# A helical minibinder against an XRE family transcriptional regulator

The surface covered by this binder lay on a DNA-binding XRE family transcriptional regulator from Burkholderiales. It was formed by short stretches of helix and their adjoining loops, where a group of leucines sat among charged and polar side chains. The binder, a miniprotein of 65 residues, met it with two helices. All structures and binding effects described here came from computation, not from measurement.

Target sequence: MNRCDDTHPALDCRHDNPASPHPEAHPILVQASLDRLGKRLVRARKLRELTQEDLAHLSDVSLSTLRALEAGADGVALGNFLKVLQGLNLLDQVEDWLDPRRDPETVNFVERRLGGG

Starting binder sequence: GLTPLERRRLKKELASLKKRLRRAIAFLKRKIKAGKEKSAKGQFLKRQIVQDRIDIAEVKRALAQ

Backbone model:
Amino acid sequence: MNRCDDTHPALDCRHDNPASPHPEAHPILVQASLDRLGKRLVRARKLRELTQEDLAHLSDVSLSTLRALEAGADGVALGNFLKVLQGLNLLDQVEDWLDPRRDPETVNFVERRLGGG
Amino acid sequence: GLTPLERRRLKKELASLKKRLRRAIAFLKRKIKAGKEKSAKGQFLKRQIVQDRIDIAEVKRALAQ
């Protein structure tokens, strides 16, 4: 049986599984995100008509590092990933990561410090 | 007031940015010689060079403080 409705995954994801819960999905969820990022790196590189060798050179990373990133490998250092984004002139996309204005926990912090004001 | 660690990291970043800039300029020169300056790669390289120069200026300003 389907555990989620694939037609509307963000709206209709449900678990109707009567068996015990599946194991924690951290490695699976992380790998799916890495695979998506890798494919998006390939597309961004190709939109710019860059070979892997071009982008690795511009980014000051090894060709093997870039290939690993594009393949969704889970062992590449974050600094090398950011260098590749910089080599694509996309490092500014990272500025929205972990923005406290978008973190719902920021509301909880303000309420605790200001006493609900 | 930069700490010694912050100064070392900014100097390393400056060297990295200068290296990126040199590489992008060399690539753009080859595209210009090939008559392909208006290609997607050529136009991208122009934007990369502008961004690298902006970043270099910001790091130099931080190091001068």

On the target, the site comprised L47 to L50, then D54 and H57 to D60, and finally K83 and Q86 to N89. Helix 1 of the binder ran past D54, H57, L58, D60 and Q86, while helix 2 lay over R48 to L50, D54, L58, L88 and N89. Each trial introduced one or more mutations into the best design so far and was judged against it.

## 1. E13→T

Binder E13, in helix 1, only grazed target Q86. With threonine in its place, the variant was predicted to underperform the starting design and was set aside. It had no reliably modelled bound position. So faint a contact did not explain the loss, although β-branched threonine may have suited the helix less well.

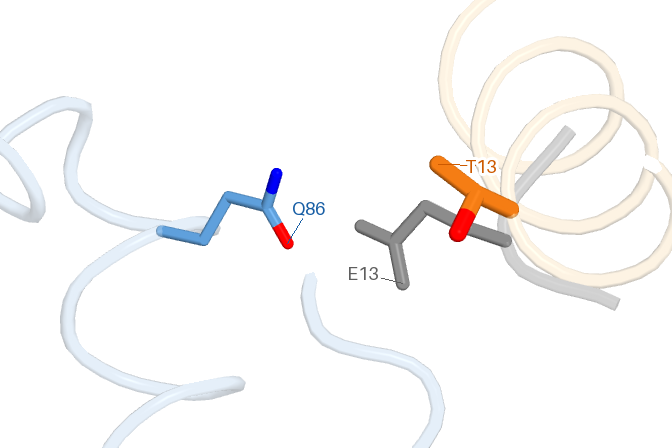
E13→T beside target Q86, with the old side chain in gray, the new one in orange and the target residue in blue. These views use one predicted model apiece and draw its polar contacts as dashes; the text goes by what most predictions agree on, which may be fewer bonds.

## 2. L17→E

One turn along helix 1, binder L17 also brushed target Q86. The L17→E variant was classed as preserving predicted affinity, and leucine was retained. The glutamate formed a hydrogen bond to Q86, but the gain may have been offset by the cost of stripping water from both polar groups.

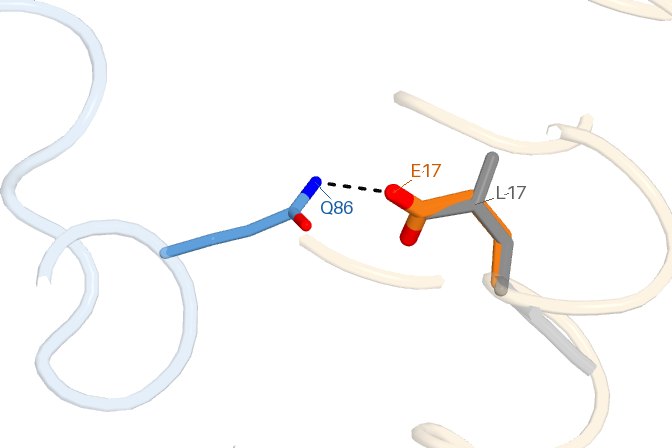
L17→E beside target Q86.

## 3. L45→F

Binder L45, in helix 2, rested against target L58. With phenylalanine there, computed binding fell relative to the best design so far, and the mutation was not kept. The complex could not be modelled with confidence. The aromatic ring was perhaps too bulky for the space beside L58.

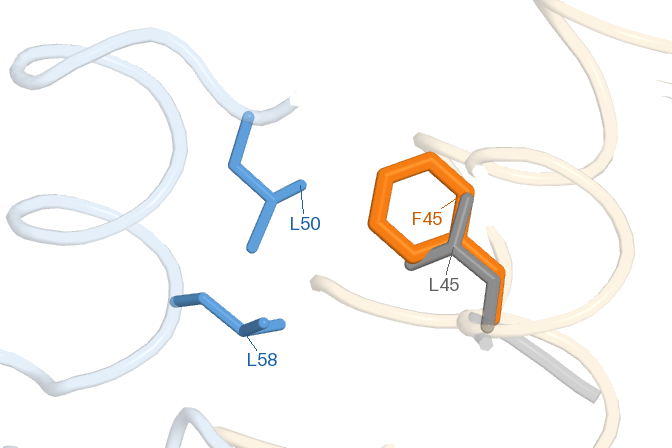
L45→F with target L50 and L58.

## 4. S39→H

Binder S39, in the loop before helix 2, made glancing contact with target E49. Its replacement by histidine produced weaker predicted binding, so serine stayed. No dependable bound arrangement emerged. The contacts offered no explanation, though a serine just ahead of a helix often caps it, and such a role may have been lost.

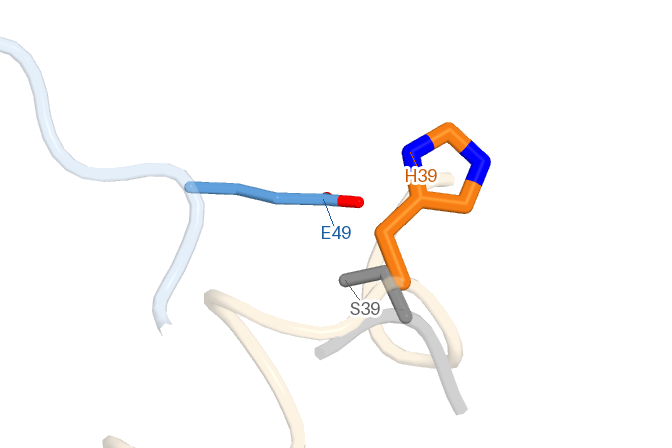
S39→H beside target E49.

## 5. L17→F and S39→A

These mutations replaced binder L17, at the fringe of target Q86, and binder S39, at the fringe of target E49. The variant was predicted to bind worse and was dropped. Its placement on the target was uncertain. Either the larger ring or the missing serine hydroxyl could have been responsible.

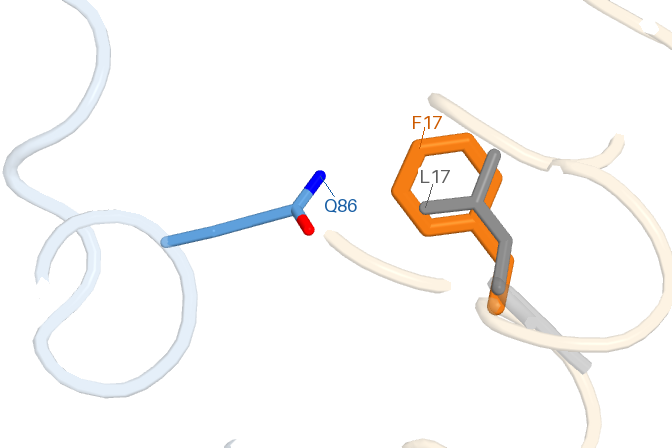
L17→F beside target Q86.

## 6. L45→V

Binder L45, which lay against target L58, was shortened to valine. Once this mutation was made, the modelled interaction was about as strong as before, and leucine remained in place. Valine still reached L58, while binder R23 gained a backbone hydrogen bond to target H57 and packing against target D60. Taken with trial 3, this suggested that position 45 accepted a smaller aliphatic group more readily than a larger aromatic one.

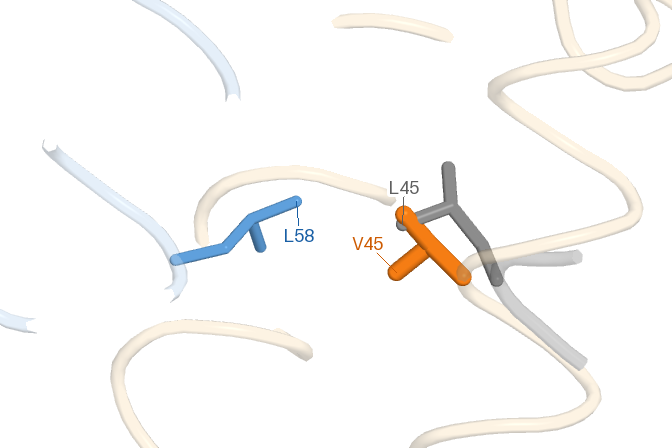
L45→V beside target L58.

## 7. Q48→S

Binder Q48, in helix 2, skimmed target Q86, G87, L88 and N89. The serine variant outperformed the starting design in the predictions and became the best design so far. Serine kept only a light touch on N89, and binder R20 lost a hydrogen bond to target Q86. No new contact accounted for the gain; possibly the long glutamine had fitted awkwardly, without a hydrogen bond to compensate.

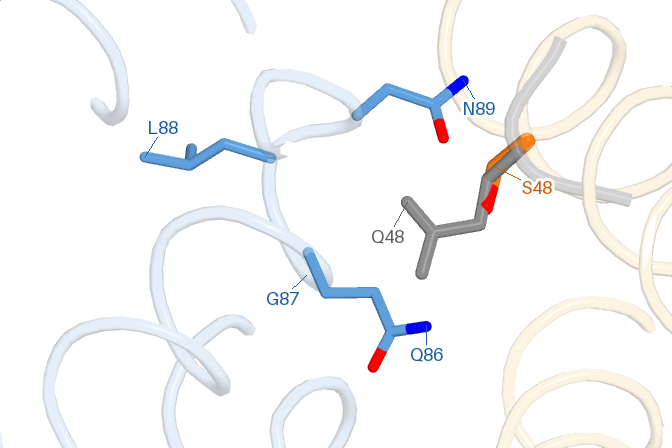
Q48→S with target Q86, G87, L88 and N89.

## 8. R20→Y and F27→K

In helix 1, binder R20 lay against target Q86 and hydrogen-bonded to its backbone, while binder F27 covered target D54, H57 and L58. The variant with tyrosine and lysine at these positions was classed as sharply lowering predicted affinity and was discarded. It had no credible bound position. Losing arginine's hydrogen bond and putting a charge beside nonpolar L58 were both plausible causes, which this trial could not separate.

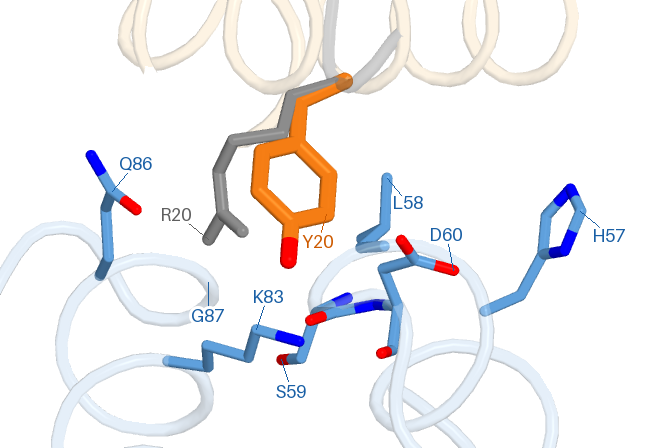
R20→Y, laid onto the earlier design's pose, with target H57 to D60, K83, Q86 and G87.

## 9. F44→N

Binder F44, in helix 2, nestled among target R48, L50, L88 and N89. With asparagine there, computed binding dropped far below that of the best design so far, and phenylalanine was kept. The variant could not be placed reliably. A small polar amide probably could not replace the broad nonpolar face that the ring offered to the two leucines.

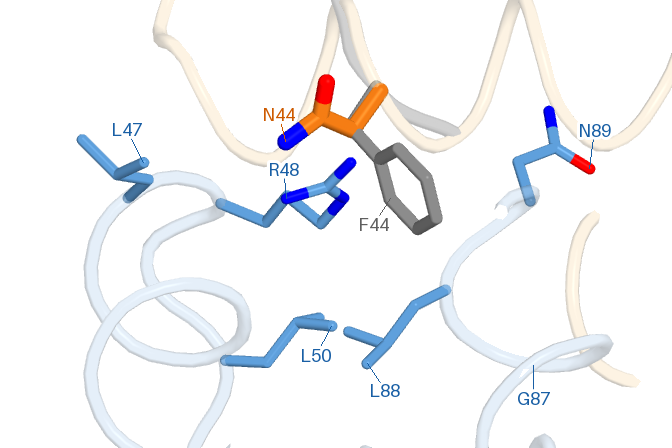
F44→N, laid onto the earlier design's pose, with target L47, R48, L50 and G87 to N89.

## 10. S39→Y and Q51→S

Binder S39 lightly touched target E49, and binder Q51, in helix 2, leaned on target N89. Changing them to tyrosine and serine produced much weaker predicted binding, and neither mutation was carried forward. Tyrosine still only brushed E49, while the new serine scarcely reached N89. Lost packing may have contributed, but so may a disturbed loop, since every variant that replaced S39 had fared worse.

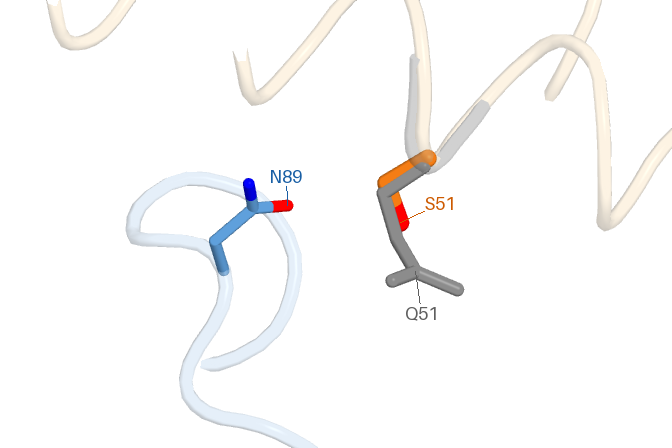
Q51→S beside target N89.

## 11. K33→A and S48→N

Binder K33, in helix 1, had no persistent contact with the target, and binder S48 only just reached target N89. The variant with alanine and asparagine was predicted to bind better, and both mutations were kept.

A33 likewise made no lasting contact, but N48 hydrogen-bonded to target N89 and to the backbone of target G87. Binder K19 gained packing against target D60. Binder R20 settled against target S59 and bonded to its backbone instead of that of Q86. Asparagine, one methylene shorter than the original glutamine, seemed to hold its amide at a suitable distance, although a contribution from K33→A could not be excluded.

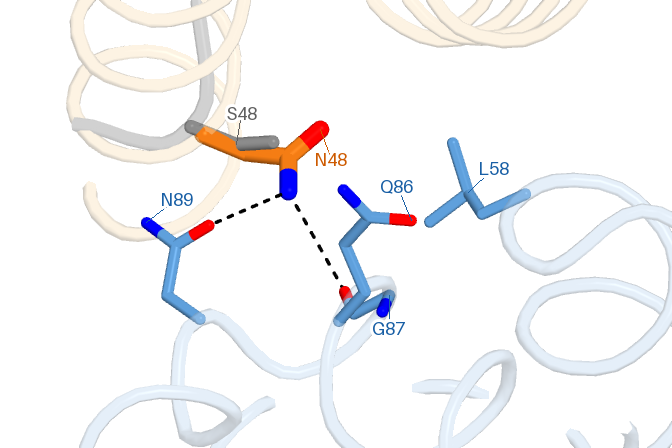
S48→N with target L58, Q86, G87 and N89.

## 12. F27→M

Binder F27, whose ring lay across target D54, H57 and L58, was changed to methionine. Once this mutation was made, the modelled interaction was greatly strengthened, and the variant became the best design so far.

Methionine stayed against D54 and L58 but gave up H57. Elsewhere in helix 1, binder S16 gained a hydrogen bond to target D60, and binder R20 came to rest against target L58. A flexible nonpolar chain may have covered the leucine while letting the helix seat more closely than the rigid ring had allowed.

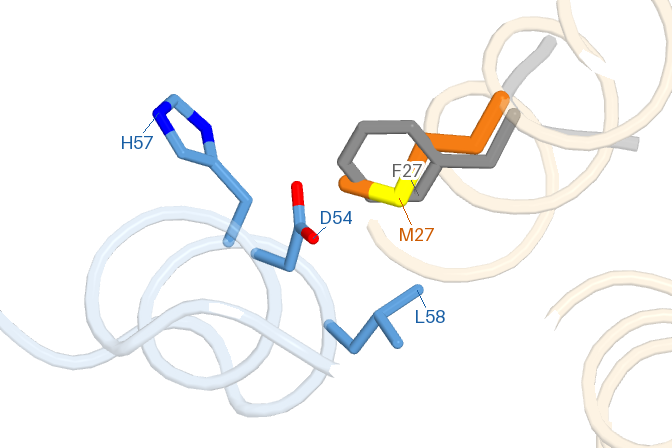
F27→M with target D54, H57 and L58.

## 13. K41→R

Binder K41, early in helix 2, lay along target E49 and L50, with a backbone hydrogen bond to E49 and a salt bridge to target D54. The arginine variant was predicted to underperform the best design so far by a wide margin and was rejected.

Arginine kept the packing and salt bridge but lost the backbone hydrogen bond. Binder S16 also lost its bond to target D60, and binder R20 traded packing against target L58 for a bond to its backbone. The larger guanidinium group probably shifted the binder, even though the charge was conserved.

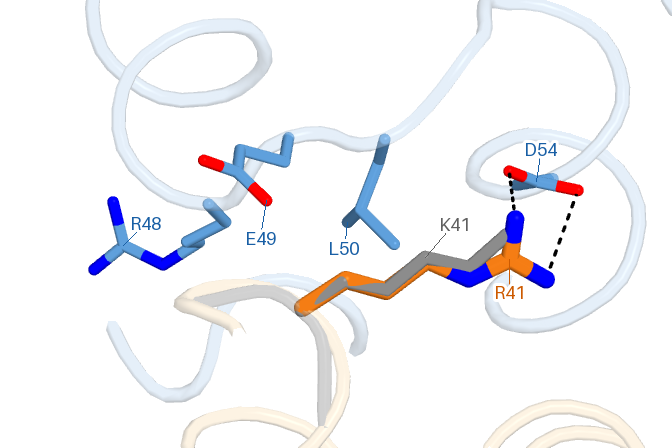
K41→R with target R48, E49, L50 and D54.

## 14. S16→Q

Binder S16, in helix 1, hydrogen-bonded to target D60. The S16→Q variant was classed as lowering predicted affinity, so serine was retained. Glutamine lost that bond and merely grazed target K83. Binder K19 no longer packed against D60, and binder R20 again exchanged packing against target L58 for a backbone hydrogen bond. The longer side chain apparently overshot a partner that serine could reach.

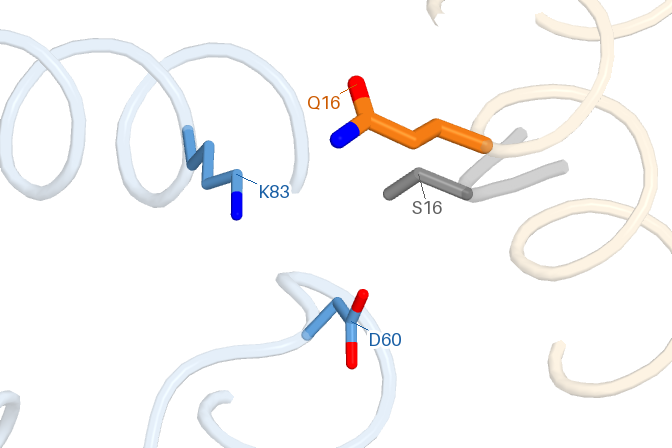
S16→Q with target D60 and K83.

## 15. R23→L

Binder R23, in helix 1, rested on target H57, hydrogen-bonded to its backbone and formed a salt bridge with target D60. With leucine there, computed binding was essentially level, and the best design so far stood. Leucine kept only the packing against H57, and binder K19 lost its packing against D60. The arginine's polar contacts therefore seemed to add little net benefit, as is common when water competes for them.

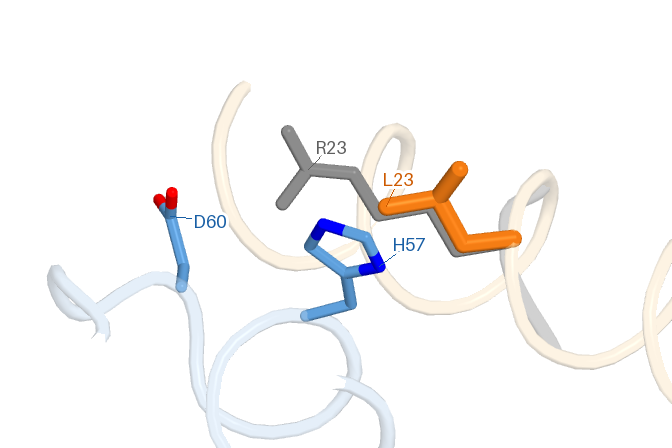
R23→L with target H57 and D60.

## 16. M27→N

Binder M27 lay against target D54 and L58. Its replacement by asparagine produced weaker predicted binding, and methionine stayed. Asparagine hydrogen-bonded to D54 but lost the packing against both residues. The new bond probably did not repay the loss of flexible, nonpolar cover for L58.

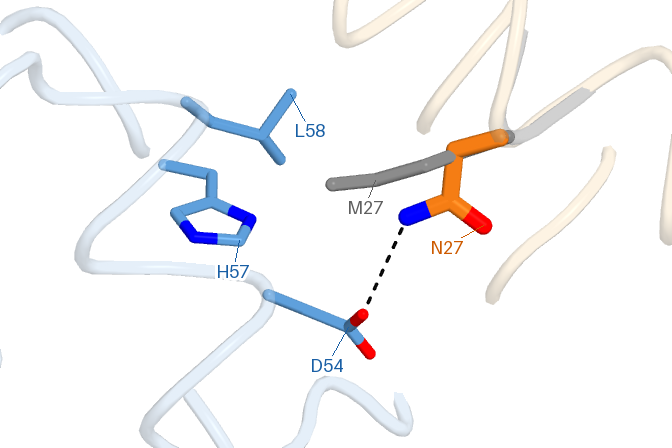
M27→N with target D54, H57 and L58.

## 17. R23→M and A24→L

Binder R23 engaged target H57 and D60, while its neighbor A24 barely reached target L58. The variant with methionine and leucine was predicted to bind far worse and was dropped.

M23 kept only the packing against H57, and L24 pressed against L58. Binder S16 lost its hydrogen bond to D60, K19 its packing against D60, and R20 its packing against L58. Because leucine had been tolerated at position 23, the likelier cause was bulk at position 24 displacing helix 1, though neither mutation was tested alone.

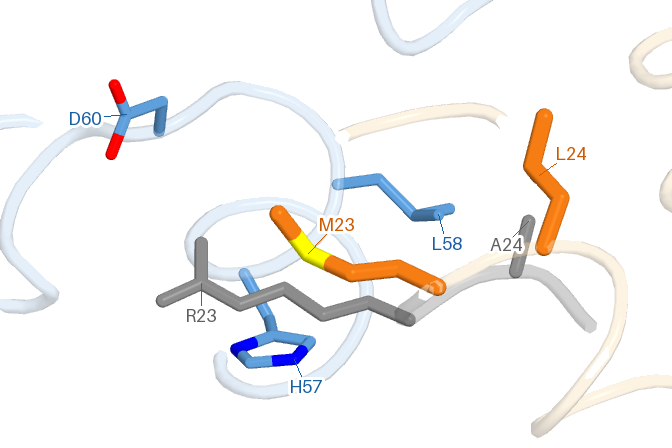
R23→M and A24→L with target H57, L58 and D60.

## 18. F44→E

Binder F44, seated among target R48, L50, L88 and N89, was changed to glutamate. Once this mutation was made, the modelled interaction was severely undermined, and phenylalanine was retained. No trustworthy bound arrangement was found. Despite the nearby positive charge of R48, the site seemed to need a large nonpolar group, as trial 9 had also suggested.

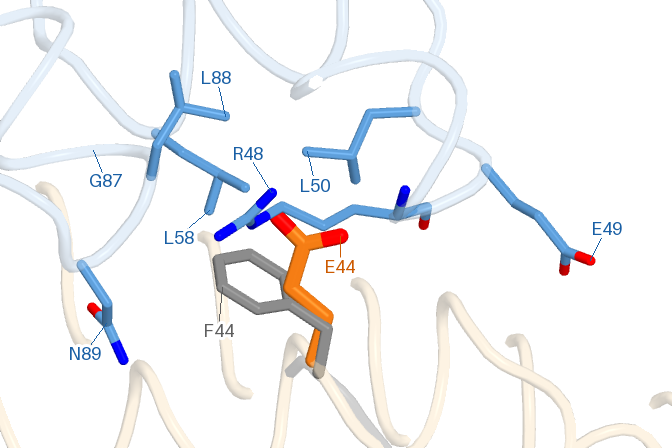
F44→E, laid onto the earlier design's pose, with target R48 to L50, L58 and G87 to N89.

## The best design and the preferences of the target

The best design overall was that of trial 12. It differed from the start by F27→M, K33→A and Q48→N, the last by way of serine. It ranked far above the starting design in predicted binding, and its interface was modelled with confidence.

Final binder sequence: GLTPLERRRLKKELASLKKRLRRAIAMLKRKIAAGKEKSAKGQFLKRNIVQDRIDIAEVKRALAQ

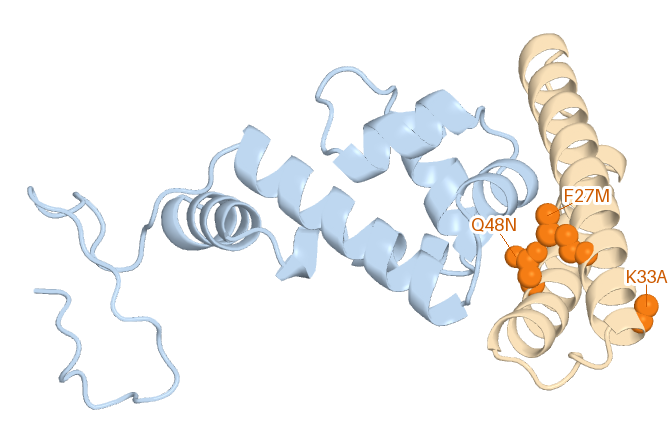
The final complex, with the target in pale blue, the binder in pale orange and the side chains that differ from the start as orange spheres.

On binder helix 2, the predictions favored phenylalanine at position 44 against target L50 and L88, lysine at 41 paired with target D54, and a modest aliphatic residue at 45 beside target L58. At 48 they favored a short polar side chain, with asparagine, tested alongside K33→A, bonding to target G87 and N89. Binder Q51 added packing against N89.

On helix 1, they favored flexible, nonpolar methionine at 27 over target L58 and a small hydrogen-bonding serine at 16 beside target D60. Binder K19 paired with D60, and binder R20 spanned target L58, S59, K83 and Q86, although neither was tested alone. Position 23 accepted arginine or leucine against target H57.

The predictions disfavored polar or charged replacements at 44, larger side chains at 16, 41 and 45, threonine at 13, replacement of the loop serine at 39 and, less certainly, bulk at 24. Overall, they favored covering the target's leucines with nonpolar groups of fitting size and meeting its polar rim with side chains just long enough to reach it.